Side-chain substitutions in a nanobody against a RelE/ParE family toxin

Our target is a bacterial toxin of the RelE/ParE family, from a type II toxin-antitoxin system.

Target sequence: MKVLWHGEARAEANAATAFYNEKQPGLAQRFLDDLEEALRRIRRHPQAYRQMDGEIRKCRVAHFPYGVIYRVRPDFIEVIAVMHLRRSPGYWEQRA

Starting nanobody, numbered sequentially along the chain: QLQLVETGGGLVKPGGSLRLSCVVSGFENDLFGNAWVRQAPGKELEWVSSIDWDGKSKYYEDSVKGRFTISTDNAKNTLYLQMSSLKPEDTAVYYCARAHIYFGRVVISRKHWGQGTQVTVSS

Here is the predicted structure of the unmutated complex.
Amino acid sequence: MKVLWHGEARAEANAATAFYNEKQPGLAQRFLDDLEEALRRIRRHPQAYRQMDGEIRKCRVAHFPYGVIYRVRPDFIEVIAVMHLRRSPGYWEQRA
Amino acid sequence: QLQLVETGGGLVKPGGSLRLSCVVSGFENDLFGNAWVRQAPGKELEWVSSIDWDGKSKYYEDSVKGRFTISTDNAKNTLYLQMSSLKPEDTAVYYCARAHIYFGRVVISRKHWGQGTQVTVSS
């Protein structure tokens, strides 16, 4: 099943990567590896995470305070946001 | 099945050309790009080139600019490095790796690398 990204979700992943790259050597690499692992878990078990809205789900990025906000479409997984977990849920609702 | 597999290495004379291929399987190419990295005998790993997920943003280490071209065929999930005007200092094991390109910078995965292909440039 393909994973397709909203442009704003891509921008959030880029911003998180830049943030961790400034914090210490190797930290951005760890974030990206754990983000890719989160996407792999979502692809294997698309409906395992049922938290936000009936169609909208969240999968946490391991070891980092971020979640992948996504929706399962018939032919693909739609990544709506890469959300820092201290933000209020729903700021991405107009993307849905 | 999360794999990167390089092919196309070999022995070539100075001034010659080779095309390296890397088949990327089990990954989607919608966020992450890819990179070529090389290691000459007794040297540290050196980034060579990278390409973003959309196949458009391409980056090269200074010593290979104008000689090497990175490209992708997303229908085949394949990354290429066309090398021309090869020099003895290009002798190395070449690896492909998952990479993220953001704001013109490259972060190369720690764990998603191929096993490498040997390129030897010798008279």

The structures and effects described here are computed predictions, plausible but not verified by measurement.

Trial 1. Following the substitution of arginine 110 to asparagine in the binder's CDR3 loop, the target is predicted to be bound far better. The arginine sits close to the target's Arg30, so removing it probably relieves repulsion between positive charges. Asparagine keeps the backbone hydrogen bond to target Asp33 and rests against Gln29, while the binder's CDR1 gains hydrogen bonds to target Val3 and Glu36. This becomes the parent sequence, the best so far, on which we build.

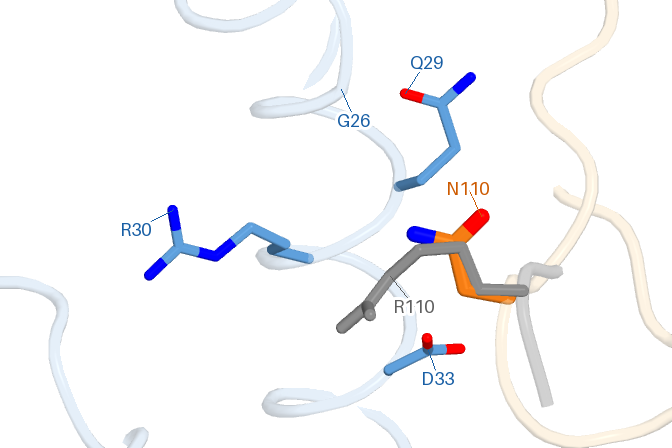
Arginine 110 to asparagine, with the old side chain in gray, the new one in orange, and target Gln29, Arg30 and Asp33 in blue. Throughout, dashed lines are the polar contacts of just the one model drawn; the text follows the consensus of the predictions, so the two can differ.

Trial 2. With histidine 100 to phenylalanine in CDR3, the binder is expected to grip the target worse. Both rings touch target Thr17 and Leu32, but phenylalanine cannot make histidine's hydrogen bond to target Asn14, and binder Leu31 loses contacts too. Nonpolar contact seems a poor exchange for that bond, and we keep histidine.

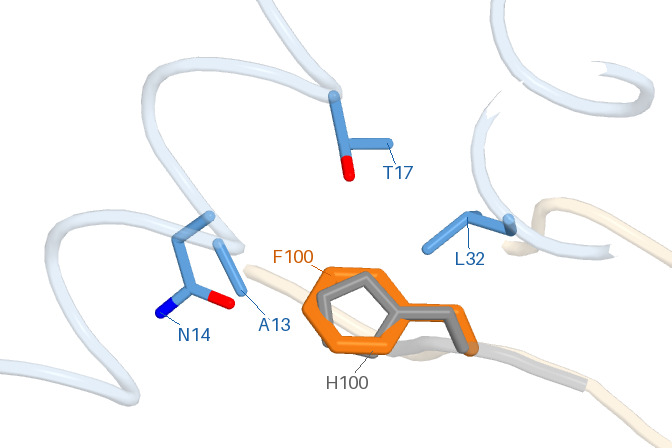
Histidine 100 to phenylalanine, beside target Ala13, Asn14, Thr17 and Leu32.

Trial 3. Leucine 31 to glutamate, in CDR1: a large predicted impairment. Leucine nestles against target Trp5, Arg10 and Ala13. Glutamate instead touches target Val3 and forms a salt bridge with Arg43, and neighboring binder residues lose their hydrogen bonds to target Val3 and Glu36. The charge apparently draws this residue out of a largely nonpolar niche and disturbs the loop.

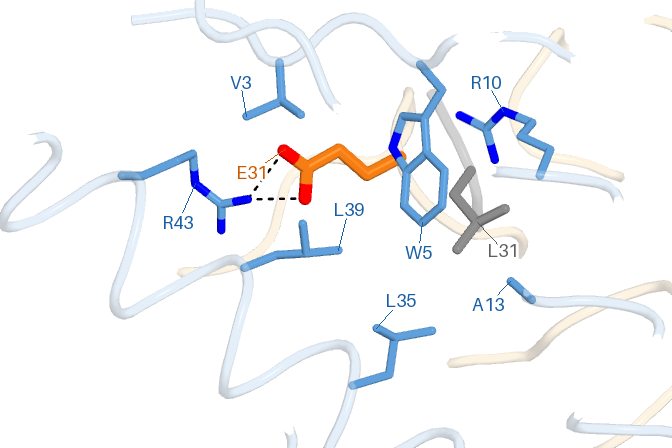
Leucine 31 to glutamate, with target Val3, Trp5, Arg10, Ala13 and Arg43.

Trial 4. For leucine 31 to lysine, the computed outcome is a large loss of engagement. This variant cannot be placed reliably on the target, so we have no new contacts to interpret. Since both charges fare badly, the niche by target Trp5 and Ala13 probably needs a hydrophobic occupant.

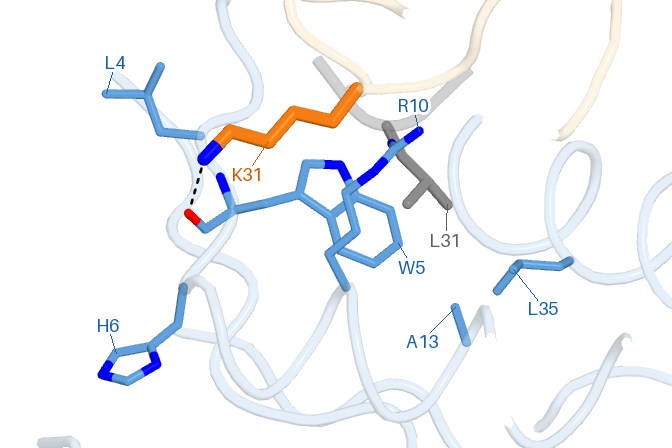
Leucine 31 to lysine, with target Trp5, Arg10, Ala13 and Leu35.

Trial 5. The variant carrying glutamate 28 to tyrosine and phenylalanine 32 to tyrosine, both in CDR1, is predicted to bind less tightly than the parent sequence. Binder Tyr28 keeps the backbone pairing with target Val3 and adds contact with Lys2 and Leu4. Binder Tyr32, however, only grazes the helix where phenylalanine lies against target Leu32, Leu35, Glu36 and Leu39. A hydroxyl may be unwelcome among those leucines, but this trial cannot separate the substitutions.

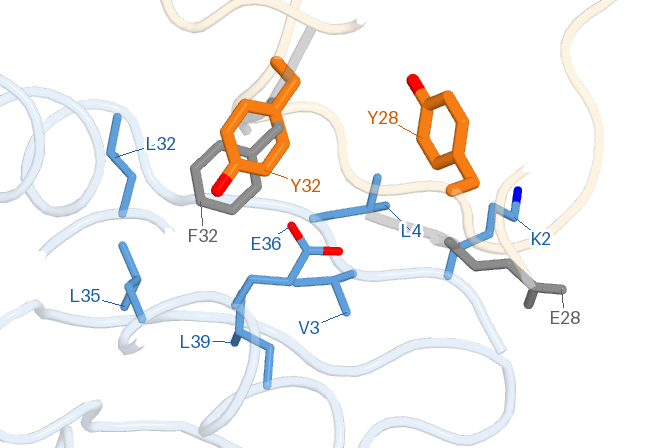
Glutamate 28 and phenylalanine 32 each to tyrosine, with target Lys2, Val3, Leu4, Leu32 and Glu36.

Trial 6. Following valine 107 to histidine and asparagine 110 to serine in CDR3, we expect the target to be bound far worse. Histidine gains a hydrogen bond to target Asn21 but gives up valine's contacts with Thr17 and Gln29. Serine hardly reaches target Gln29 or Asp33, and the backbone hydrogen bond to Asp33 disappears. Either substitution, or both, could be loosening the loop.

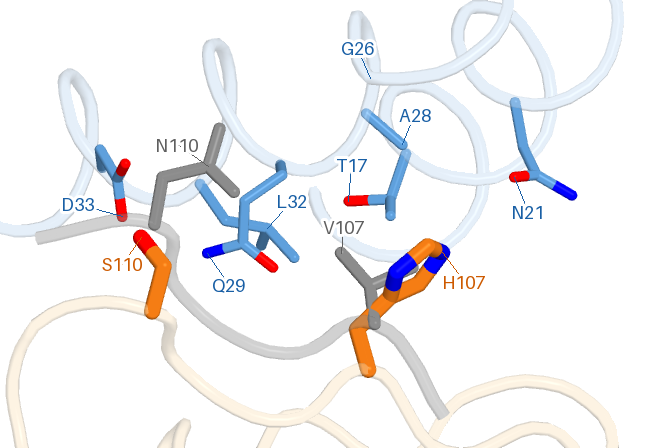
Valine 107 to histidine and asparagine 110 to serine, with target Asn21, Ala28, Gln29, Leu32 and Asp33.

Trial 7. With glutamate 28 to isoleucine, the binder's modelled grip is weaker. Glutamate pairs its backbone with that of target Val3, whereas isoleucine merely brushes Val3, and binder Phe32 loses target Leu35 and Leu39. A side chain can apparently influence a bond made entirely by backbone atoms, perhaps by altering how the loop sits.

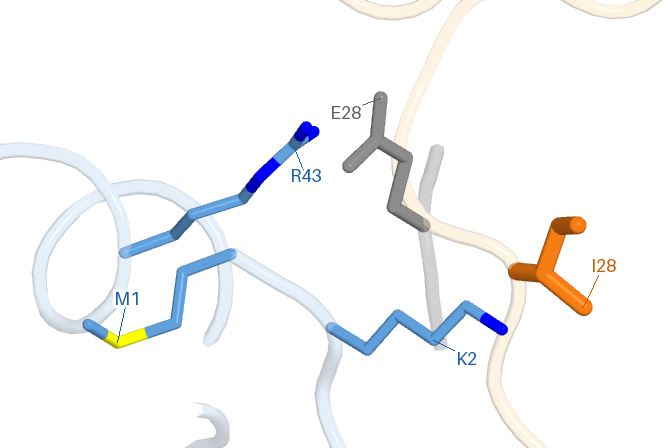
Glutamate 28 to isoleucine, near target Met1, Lys2 and Arg43.

Trial 8. Phenylalanine 27 to tryptophan, in CDR1: a predicted impairment. The larger ring keeps contact with target Glu36 and extends to Leu39 and Arg43. Meanwhile binder Leu2, Asn29 and Val107 lose contacts with target Arg40, Glu36 and Thr17, respectively. Accommodating the bulk may cost more than the added surface returns.

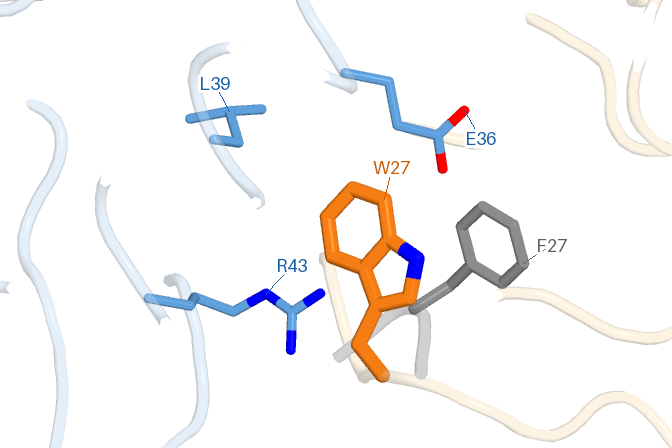
Phenylalanine 27 to tryptophan, beside target Glu36, Leu39 and Arg43.

Trial 9. The computed outcome of aspartate 30 to isoleucine, in CDR1, is a loss of engagement. Aspartate hydrogen bonds to the backbone of target Val3 and Trp5 and forms a salt bridge with Arg10. With isoleucine the binder shifts, and the new side chain lies against target Val3, Leu39 and Arg43. The aspartate's polar network probably helps fix the binder's position.

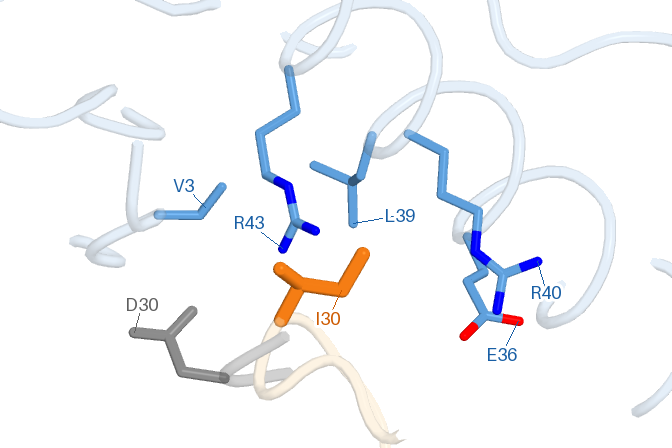
Aspartate 30 to isoleucine, with the old binder overlaid on the new pose, near target Val3, Leu39 and Arg43.

Trial 10. The asparagine 29 to aspartate variant, also in CDR1, is predicted to bind more tightly than the parent sequence. The residue stays against target Val3 but loses its hydrogen bond to Glu36, so its own contacts do not explain the gain. The benefit may come through binder Phe27, which now settles against target Val3, Leu39 and Arg43. We carry Asp29 forward with Asn110.

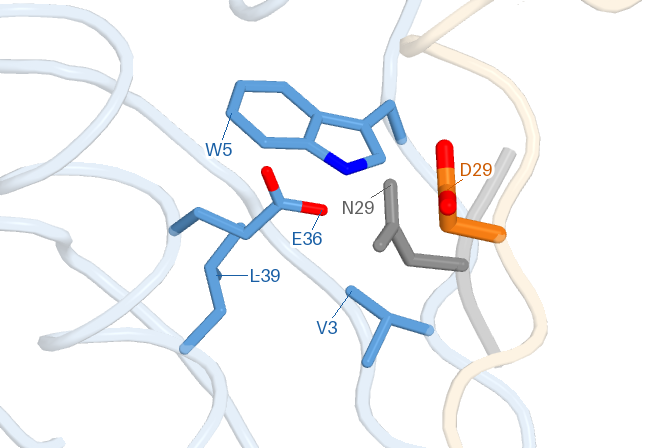
Asparagine 29 to aspartate, with target Val3, Trp5, Glu36 and Leu39.

Trial 11. Following isoleucine 108 to leucine in CDR3, the target is expected to be bound worse. Isoleucine only skims target Gln29 and Leu32. Leucine makes a backbone hydrogen bond to that glutamine, and binder Asn110 adds a bond to target Asp33. But binder Phe32 loses target Leu32 and Leu35, and binder Lys111 loses Asp33, which may outweigh those gains.

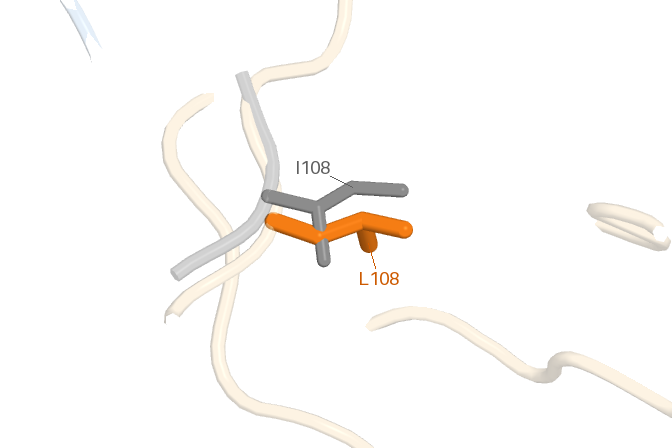
Isoleucine 108 to leucine, with no target residue near enough to draw.

Trial 12. With aspartate 30 to glutamate in CDR1 and tryptophan 53 to tyrosine in CDR2, the predicted grip is far worse. Glutamate retains the salt bridge to target Arg10, and tyrosine both touches and hydrogen bonds to that arginine. Yet aspartate's contacts along target Val3, Leu4 and Trp5 vanish, and binder Asp29 approaches the like charge of target Glu36. We cannot assign the loss to one substitution, but holding Arg10 seems insufficient.

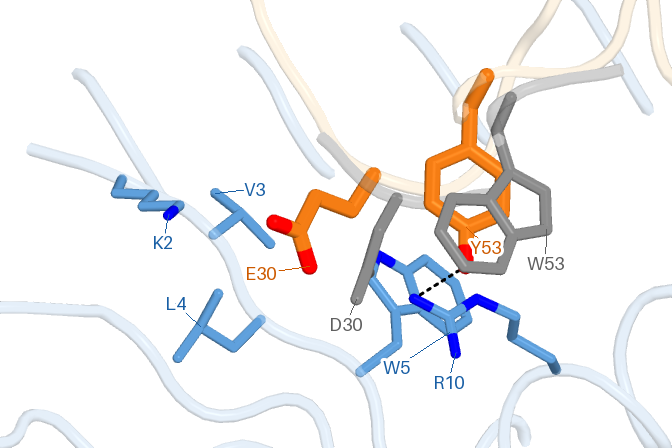
Aspartate 30 to glutamate and tryptophan 53 to tyrosine, with target Val3, Leu4, Trp5 and Arg10.

Trial 13. The variant combining leucine 31 to methionine with tryptophan 53 to glutamine is computed to bind far less tightly. Methionine keeps target Trp5 and Arg10 but misses Ala13, and glutamine scarcely meets Arg10, where tryptophan offers a broad ring. Leucine's shape, the aromatic surface, or both may matter.

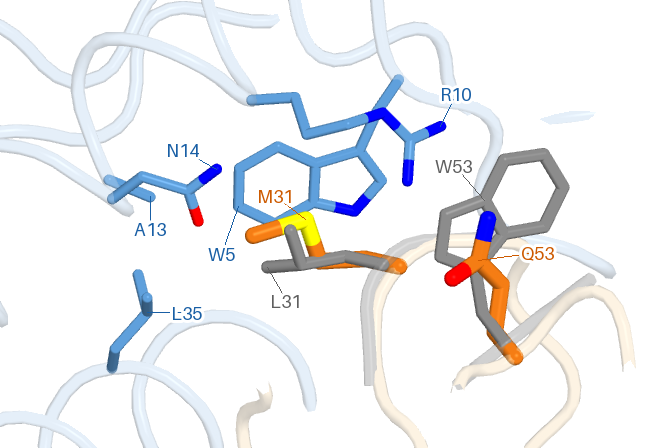
Leucine 31 to methionine and tryptophan 53 to glutamine, with target Trp5, Arg10 and Ala13.

Trial 14. Tyrosine 102 to histidine, in CDR3: a predicted impairment. Tyrosine lies along a target helix, touching Asn14, Thr17 and Ala18 and hydrogen bonding to Asn21. Histidine engages only Asn14, albeit with a hydrogen bond, and binder His100 and Phe103 also lose contacts. The smaller ring probably cannot span these helical turns.

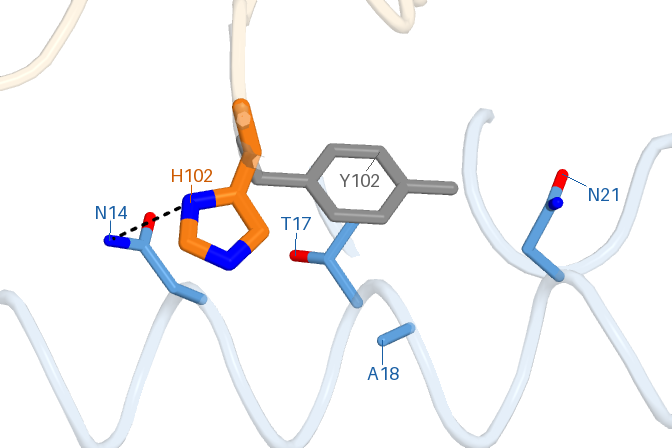
Tyrosine 102 to histidine, beside target Asn14, Thr17, Ala18 and Asn21.

Trial 15. For glutamate 28 to tyrosine together with valine 107 to leucine, the modelled outcome is improved engagement. Tyrosine preserves the contact with target Lys2 and the backbone pairing with Val3, and adds Leu4. Leucine meets target Ala28, Gln29 and Leu32 as valine does, perhaps filling the space more fully. Binder Asp29 and Ser109 gain hydrogen bonds to target Trp5 and Glu36, respectively, although some CDR1 contacts go. Neither substitution is tested alone, and both enter the parent sequence.

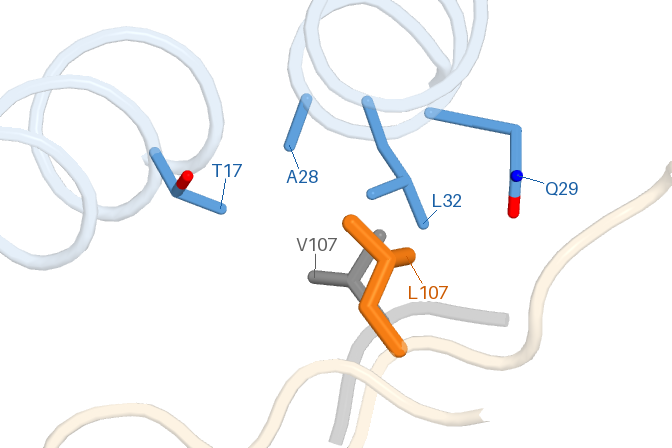
Valine 107 to leucine, with target Thr17, Ala28, Gln29 and Leu32.

Trial 16. Following aspartate 29 to tyrosine, the target is predicted to be bound far worse. The ring keeps target Val3 and reaches Glu36, Leu39 and Arg40, but aspartate's hydrogen bond to Trp5 is gone. Next door, binder Tyr28 loses its hold on target Lys2, Val3 and Leu4. A bulky residue here seems to pry the loop from the target's strand.

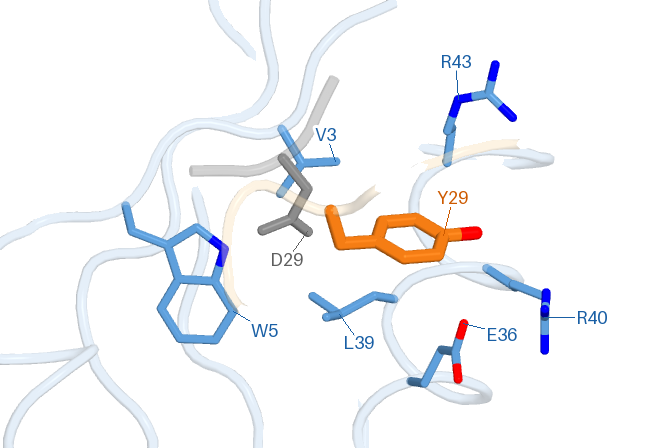
Aspartate 29 to tyrosine, with target Val3, Trp5, Glu36, Leu39 and Arg40.

Trial 17. With serine 109 to histidine in CDR3, the binder is expected to grip about as well as before. Serine's hydrogen bond to target Glu36 gives way to contact with target Leu32. Binder Arg98 loses its salt bridge to Glu36, while binder His112 comes to rest on that glutamate. These exchanges appear to balance, and we keep serine.

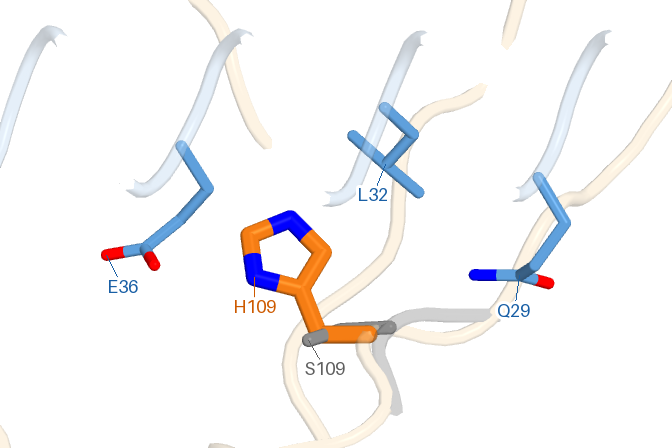
Serine 109 to histidine, beside target Gln29, Leu32 and Glu36.

Trial 18. Histidine 100 to glutamate: predicted to be a wash. Glutamate loses contact with target Leu32 but preserves the hydrogen bonds to Asn14 and Thr17. Recall that phenylalanine fares worse here, which suggests that hydrogen bonding matters more than having a ring. The parent sequence retains histidine.

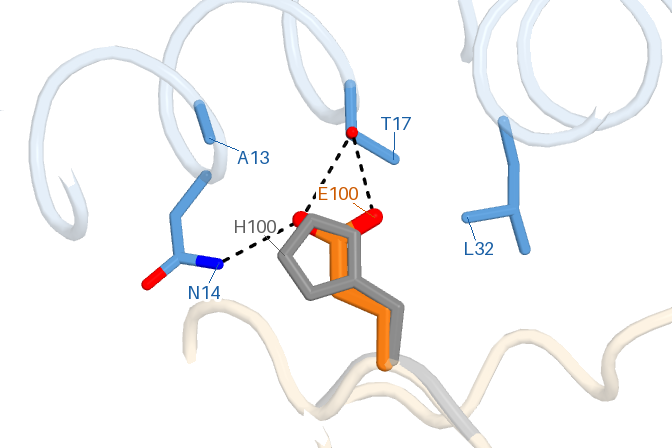
Histidine 100 to glutamate, beside target Ala13, Asn14, Thr17 and Leu32.

Trial 19. The computed outcome of histidine 112 to asparagine, in CDR3, is essentially unchanged engagement. Histidine makes only glancing contact with target Glu36, whereas asparagine hydrogen bonds to it. Binder Arg98 loses its salt bridge to Glu36 but also escapes the like charge of target Arg43. The effects may cancel, and the parent sequence stands.

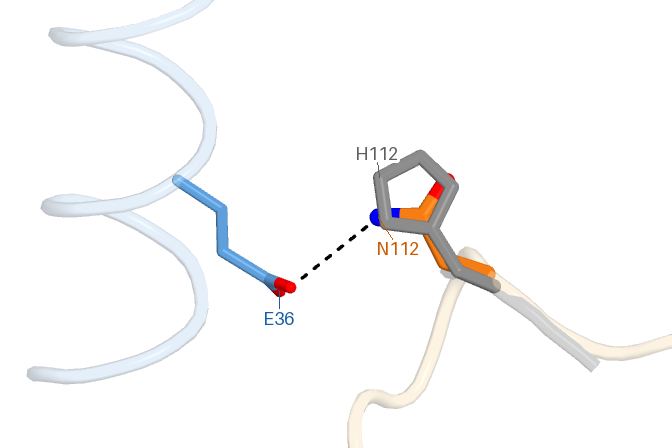
Histidine 112 to asparagine, beside target Glu36.

The best design overall is therefore that of trial 15, carrying glutamate 28 to tyrosine, asparagine 29 to aspartate, valine 107 to leucine and arginine 110 to asparagine. It is predicted to bind far better than the starting nanobody, and its interface is modelled with confidence.

Final sequence: QLQLVETGGGLVKPGGSLRLSCVVSGFYDDLFGNAWVRQAPGKELEWVSSIDWDGKSKYYEDSVKGRFTISTDNAKNTLYLQMSSLKPEDTAVYYCARAHIYFGRVLISNKHWGQGTQVTVSS

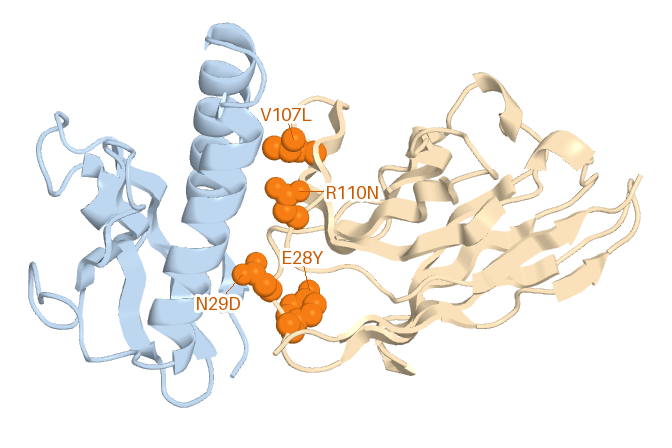
The final complex, with the target in pale blue, the binder in pale orange, and side chains that differ from the start as orange spheres.

So what does this target want from a binder? The predictions favor a CDR1 that pairs with the target strand from Val3 to Trp5. On the binder, that goes with tyrosine at 28, a small aspartate at 29, and an aspartate at 30 that links the strand to target Arg10. They favor leucine at 31 against target Trp5 and Ala13. Phenylalanine at 32 on the target's leucines and tryptophan at 53 on its Arg10 also look worth keeping, though that evidence comes from paired substitutions.

In CDR3, the predictions favor a hydrogen-bonding side chain at 100 for target Asn14 and Thr17, the reach of tyrosine at 102, and isoleucine retained at 108. Position 107 appears to suit an aliphatic side chain, and 110 a neutral asparagine, while 109 and 112 tolerate the alternatives tried. The things to avoid are a positive charge beside target Arg30, either charge at binder position 31, and extra bulk at 27 or 29. Above all, the predictions discourage adding local contacts at the expense of the binder's hold on the target strand.